Client: The target is a Gammaproteobacteria protein containing a peptidase M10 serralysin C-terminal domain, and the binder is a nanobody.

Target sequence, possibly a single domain: MTGSAYADSLSGNSAANILNGGAGNDTLVGGSGDDRLIGGAGTDNLTAGTGADTYAFGALSDMGVGALRDVINGFKSTEGDLLDFTGLDANPLTTAVDAFTFIGSNAFDPADATGQLRFADGILYGSVNAGATPEFEIQLVGVQELHASDFTVLS

Starting nanobody: EVQLVESGGGLVQPGGSLTLSCAASGFTVSDYIMAWYRQAPGKKRELVAGIYTSGKTTYMDSVKGRFTISRDNAKNSVYLQMNSLRAEDTAVYYCARIGYPPGRGRPDHHWGQGTLVTVSS

The predicted pose of the binder on its target:
Amino acid sequence: MTGSAYADSLSGNSAANILNGGAGNDTLVGGSGDDRLIGGAGTDNLTAGTGADTYAFGALSDMGVGALRDVINGFKSTEGDLLDFTGLDANPLTTAVDAFTFIGSNAFDPADATGQLRFADGILYGSVNAGATPEFEIQLVGVQELHASDFTVLS
Amino acid sequence: EVQLVESGGGLVQPGGSLTLSCAASGFTVSDYIMAWYRQAPGKKRELVAGIYTSGKTTYMDSVKGRFTISRDNAKNSVYLQMNSLRAEDTAVYYCARIGYPPGRGRPDHHWGQGTLVTVSS
Repeated sequence: MTGSAYADSLSGNSAANILNGGAGNDTLVGGSGDDRLIGGAGTDNLTAGTGADTYAFGALSDMGVGALRDVINGFKSTEGDLLDFTGLDANPLTTAVDAFTFIGSNAFDPADATGQLRFADGILYGSVNAGATPEFEIQLVGVQELHASDFTVLS
Repeated sequence: EVQLVESGGGLVQPGGSLTLSCAASGFTVSDYIMAWYRQAPGKKRELVAGIYTSGKTTYMDSVKGRFTISRDNAKNSVYLQMNSLRAEDTAVYYCARIGYPPGRGRPDHHWGQGTLVTVSS
């Protein structure tokens, strides 16, 4: 199921669904089943629902910071929910595709933040630049802590 | 059209210096990660030095302290100052623009044609 270039509302059923919002500020609801939600470009609101669900992020230009960040509701590690950044190369200087490193709530490395993910105060921050300013942010509503096991692939 | 034109290569003795230049057109250099790579005969292309959009720089270990990458936004150009040159620095040097295209999770590398540096006595 794929949305348009406009703000869309996509709802899955009780089967395993793949929802892609496309462009625009979209609302995606997976329902039950093991769903895969792709917000796409814009500021998206994502709720996969029950089941072992995956929230996937595959383009840097699809994600924002601050008020433009995507929002995930109801993320539950106990249901097997996962964050998937494997579509995004964590180190732009190499020709190989690199996975991100999760550093918990620690601050980005001030010498080189490239490829780091950190989670603090309900916000997941990502860097693909050596500076401490994140290139993308995602809000996980009601989540206090993330662990490395909450990601599909890390380095 | 995106173009990267390298210059400044040549033959130099060990311990000597060269400055490589990369003149860019079709884009603004400060909007992208810019880097110098090199490729010696029979070897893979390797990163030499990079400059991020923030202005932070990185270097391969073997050139640290000898090479300096810089950019001049007014001239839309990137430079590699190479000092204390060694025989192992002999390679074709490529300027690269690196960025994530819209809708993609993989960076694109746009390459110049390269400039040859030969370090020989």

What is the site like?

Consultant: It is mostly loops, beside a short helical stretch. Every structure and outcome here is computed, with nothing measured in a lab. Numbering runs sequentially along each chain, not by an antibody scheme. Each step alters the incumbent, the best nanobody so far.

Client: Would R104Y bind more weakly than the start, or more strongly?

Consultant: More weakly, by prediction. Neither arginine nor tyrosine at this CDR3 position yields a reliable pose, so contacts cannot explain it. The start remains the incumbent.

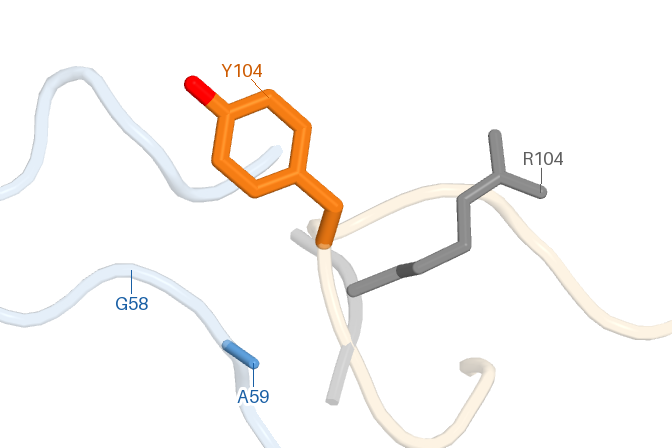
R104Y near target G58 and A59, with the old side chain gray, the new one orange and target residues blue. These views use one predicted model apiece and draw its polar contacts as dashes; a bond that most other predictions lack is treated as absent in the text.

Client: Does P107N leave affinity intact?

Consultant: No, predicted affinity drops, so proline stays. Asparagine may loosen CDR3, but neither version docks convincingly enough to tell.

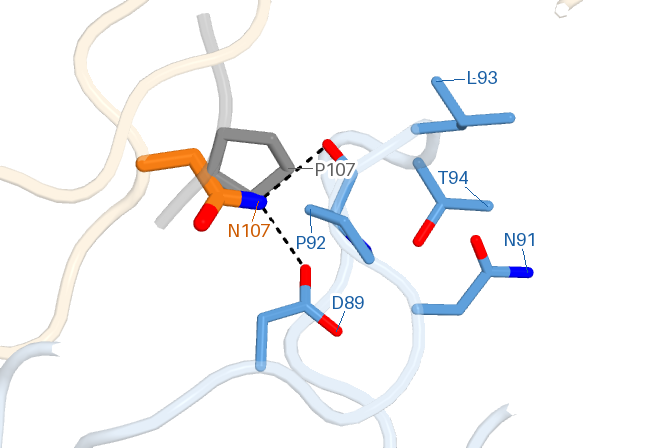
P107N near target D89, P92 and L93.

Client: Is binding preserved with T58V and P101G?

Consultant: No, it is predicted to fall, and both are dropped. CDR2 loses a hydroxyl and CDR3 a rigid proline, but the pose stays uncertain, as does the cause.

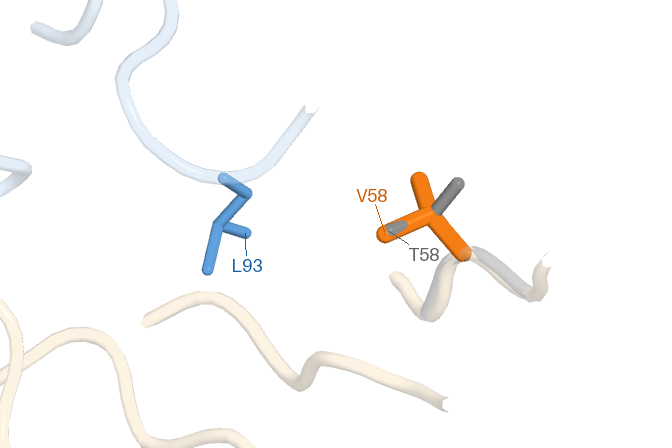
T58V near target L93, with the old binder laid onto the new pose.

Client: T58K with R106Y: gain, loss, or wash?

Consultant: A predicted gain, and a credible pose emerges. In CDR2, K58 rests against target L93 and forms a salt bridge with target D112. In CDR3, Y106 lies against target G87, L88, D89 and V97 and hydrogen-bonds to the T86 backbone. Tyrosine's flat ring and hydroxyl plausibly suit that loop, though either replacement could be responsible. Both enter the incumbent.

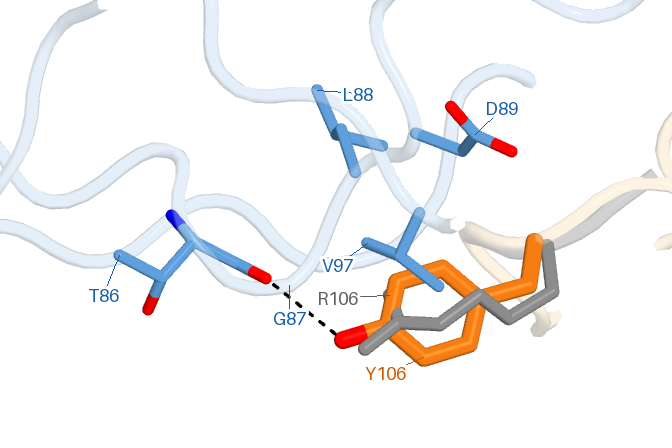
R106Y beside target T86 through D89 and V97.

Client: Is I33Y with H109R a neutral step?

Consultant: No, it is modelled as beneficial, and both carry forward. In CDR1, I33 touches only target P92, whereas the larger Y33 also reaches L93 and N129 and hydrogen-bonds to the V128 backbone. In CDR3, R109 keeps histidine's bond to the target's P92 backbone, adds one to the T94 backbone and contacts T95. Binder S54 also gains a bond to target N129. Longer reach may help at either position.

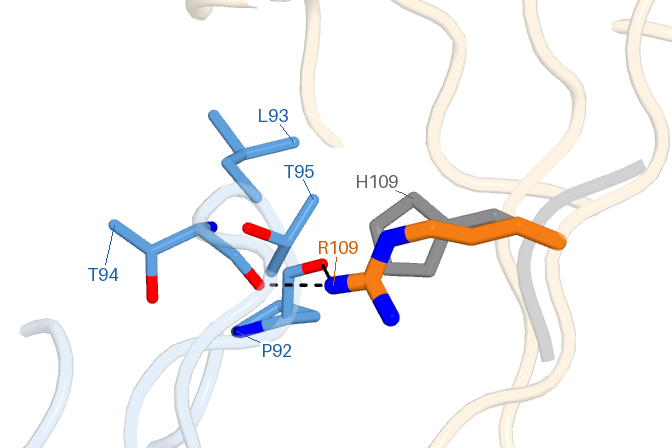
H109R beside target P92 through T95.

Client: Tell me plainly whether G105V helps or harms binding.

Consultant: It harms predicted binding badly, so glycine stays. G105 in CDR3 makes backbone-to-backbone hydrogen bonds with target G58 and D89, while valine leaves no reliable pose. Such a close approach probably cannot accommodate a branched side chain.

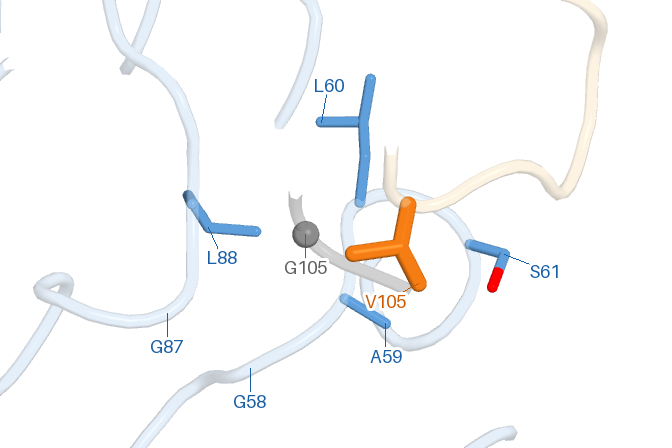
G105V near target G58 through S61, G87 and L88.

Client: Would T53Y with P107K bind more weakly than the incumbent, or more strongly?

Consultant: Far more weakly, the prediction says, so neither is kept. T53 in CDR2 hydrogen-bonds to target N129, and P107 in CDR3 sits against target D89 and P92. The variant cannot be placed confidently. Tyrosine may crowd its spot, or lysine may sacrifice the shape proline gives the loop.

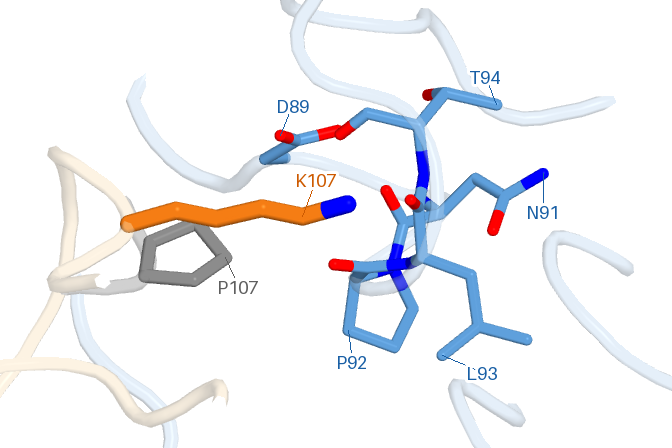
P107K laid onto the earlier pose, near target D89, P92 and L93.

Client: Do G50R and Y52F leave affinity intact?

Consultant: No, computed affinity drops sharply, and the incumbent stands. In CDR2, G50 only grazes target L93, while Y52 contacts target L93, T114, N129 and A130 and hydrogen-bonds to T114. The variant has no dependable pose. Arginine's bulk or phenylalanine's missing hydroxyl could each be to blame.

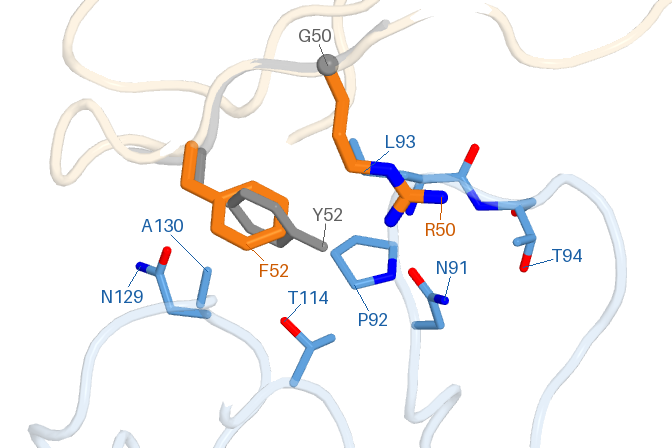
Y52F and G50R laid onto the earlier pose, near target L93, T114, N129 and A130.

Client: Is binding preserved with I98V?

Consultant: Preserved and improved, by prediction, so V98 joins the incumbent. Both side chains at this CDR3 position press against target P92 and L93. Elsewhere, framework Y37 gains contact with target T95, and binder S54 loses a hydrogen bond to target N129. Being one carbon smaller may let valine's neighbours settle, but the contacts give no clear explanation.

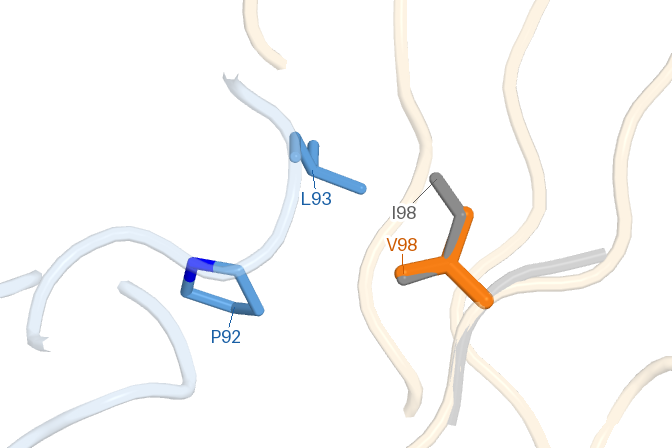
I98V beside target P92 and L93.

Client: Quick check on Y100K: gain, loss, or wash?

Consultant: A large predicted loss, so tyrosine stays. Y100 in CDR3 nestles among target L60, L88, P92 and V128 and hydrogen-bonds to the D89 backbone. With lysine, the pose becomes uncertain. A charged, flexible chain probably suits this hydrophobic patch poorly.

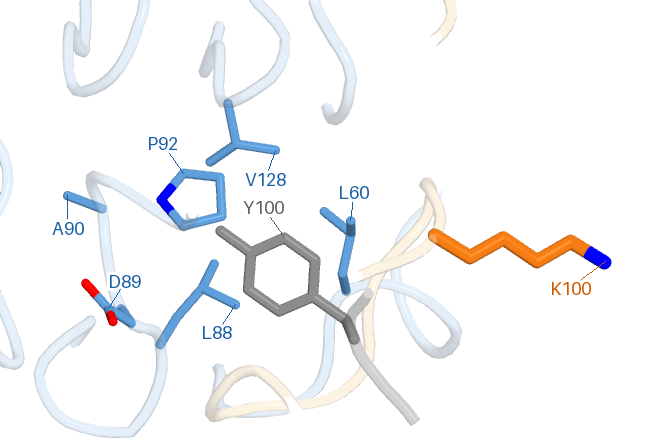
Y100K laid onto the earlier pose, among target L60, L88, P92 and V128.

Client: Are K56R and R109K together neutral for binding?

Consultant: No, they are modelled as very detrimental and are discarded. K56 in CDR2 bonds to the target's P110 backbone and lies along A130 and G131. Binder R109 now bonds to the backbone of target P92, L93 and T94. The variant keeps both charges yet lacks a convincing pose, suggesting that shape matters. Lysine, for instance, cannot match arginine's spread of hydrogen-bond donors.

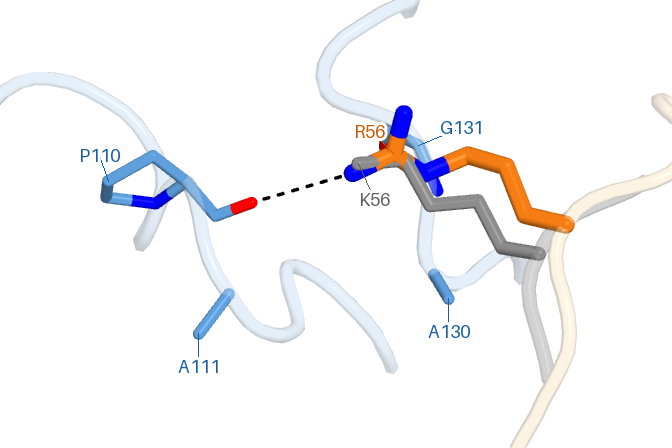
K56R near target P110, A111, A130 and G131.

Client: Does P102S help or harm?

Consultant: Neither, really: predicted binding is about the same, and the incumbent keeps proline. Either residue at this CDR3 position just brushes target S61, so little seems to be at stake.

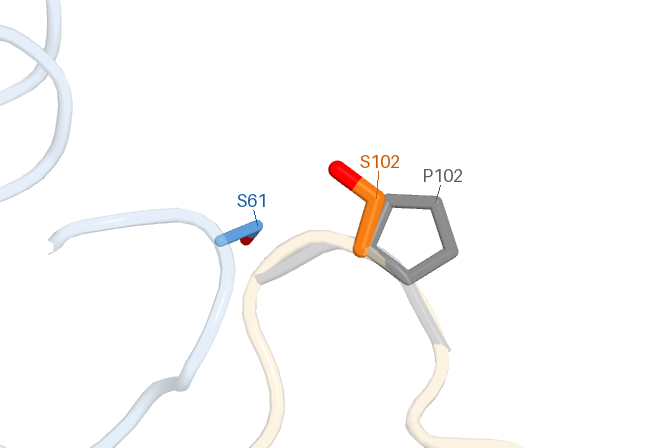
P102S near target S61.

Client: Would S54G with R109M weaken binding or strengthen it?

Consultant: The expected result is far weaker binding, so neither carries forward. S54 in CDR2 bonds to the target's N129 backbone, and binder R109 to the backbone of target P92 through T94. Glycine and methionine offer no side-chain donors, which may be why no trustworthy pose remains. Their separate effects are unknown.

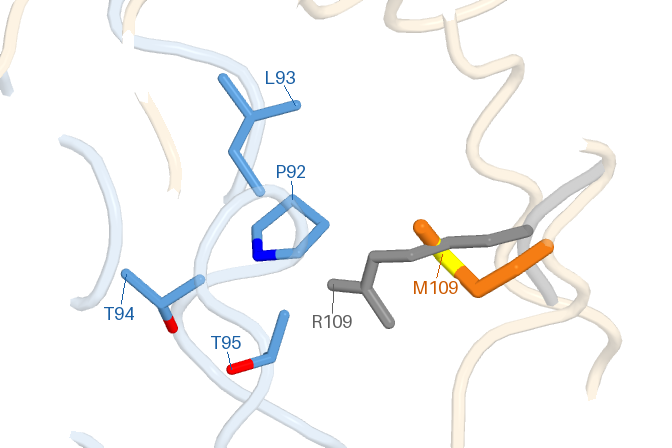
R109M laid onto the earlier pose, beside target P92 through T95.

Client: Does affinity survive Y100V with R104L?

Consultant: No, predicted affinity falls steeply, and the incumbent holds. Binder R104 only skims target G58, A59 and L60, whereas Y100 sits in the hydrophobic patch. The variant does not dock reliably. Valine is hydrophobic but probably too short to stand in for tyrosine, though R104L may contribute.

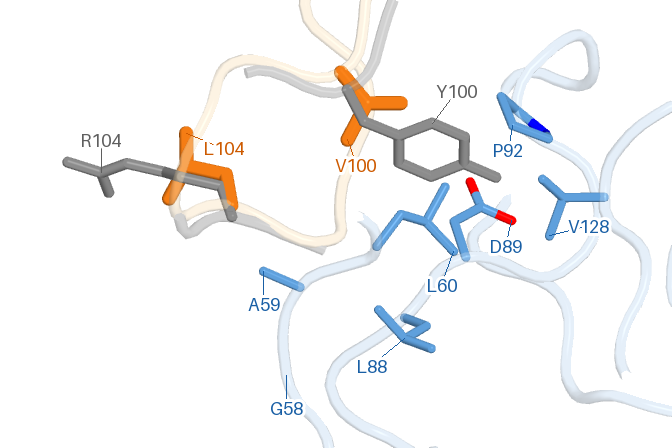
Y100V and R104L near target G58, L60, L88, P92 and V128.

Client: Is binding preserved with Y52I and K56V?

Consultant: No, modelled binding is greatly reduced, so both are dropped. Each new CDR2 side chain merely grazes target A130. The broad packing of binder Y52 and K56 disappears, along with their bonds to target T114 and P110, and binder T53 loses a bond to target N129. Shorter, nonpolar side chains seem unable to span these loops.

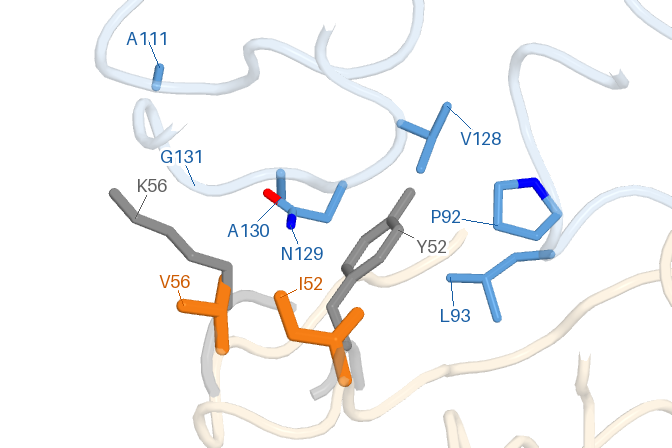
Y52I and K56V near target L93, N129, A130 and G131.

Client: Is Y100W a neutral replacement?

Consultant: No, it is predicted to be detrimental, and tyrosine stays. Tryptophan still touches target L60 and P92 but loses L88, V128 and the D89 backbone bond. Binder S54 gains a bond to target N129 while binder T53 loses one, and binder Y52 and V98 lose packing against target T114 and P92, respectively. The larger ring probably displaces its neighbours.

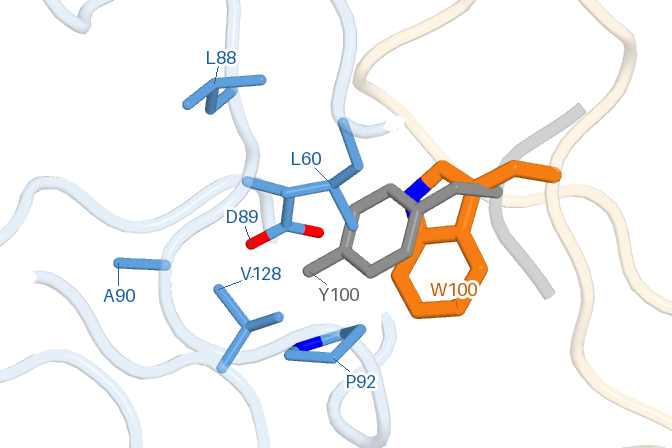
Y100W among target L60, L88, D89, P92 and V128.

Client: Which design comes out best overall?

Consultant: The one carrying I33Y, T58K, I98V, R106Y and H109R. Its predicted binding is far better than the start's, with moderate confidence in the interface.

Final sequence: EVQLVESGGGLVQPGGSLTLSCAASGFTVSDYYMAWYRQAPGKKRELVAGIYTSGKTKYMDSVKGRFTISRDNAKNSVYLQMNSLRAEDTAVYYCARVGYPPGRGYPDRHWGQGTLVTVSS

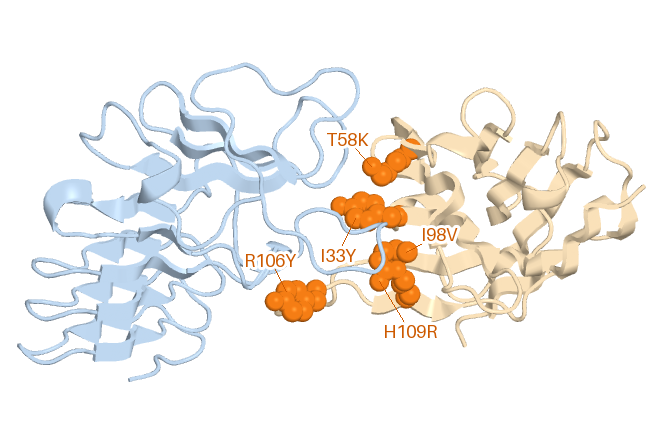
The final complex, with the target pale blue, the binder pale orange and side chains that differ from the start as orange spheres.

Client: What does this target want from a binder?

Consultant: The predictions favor surrounding target P92 and L93 while hydrogen-bonding to exposed loop backbone. On the binder, tyrosines at 33, 52, 100 and 106 supply both packing and bonds. The evidence is clearest at 100, where lysine and tryptophan each fare worse alone.

They also favor a compact valine at 98, glycine at 105 and proline at 107. Arginine at 109, lysines at 56 and 58, and small hydroxyl side chains at 53 and 54 look useful too, though their support comes from paired replacements.

Avoid bulk at 105, charge or a larger ring at 100, and short nonpolar side chains at 52 and 56 together. Do not assume that lysine and arginine are interchangeable at 56 and 109.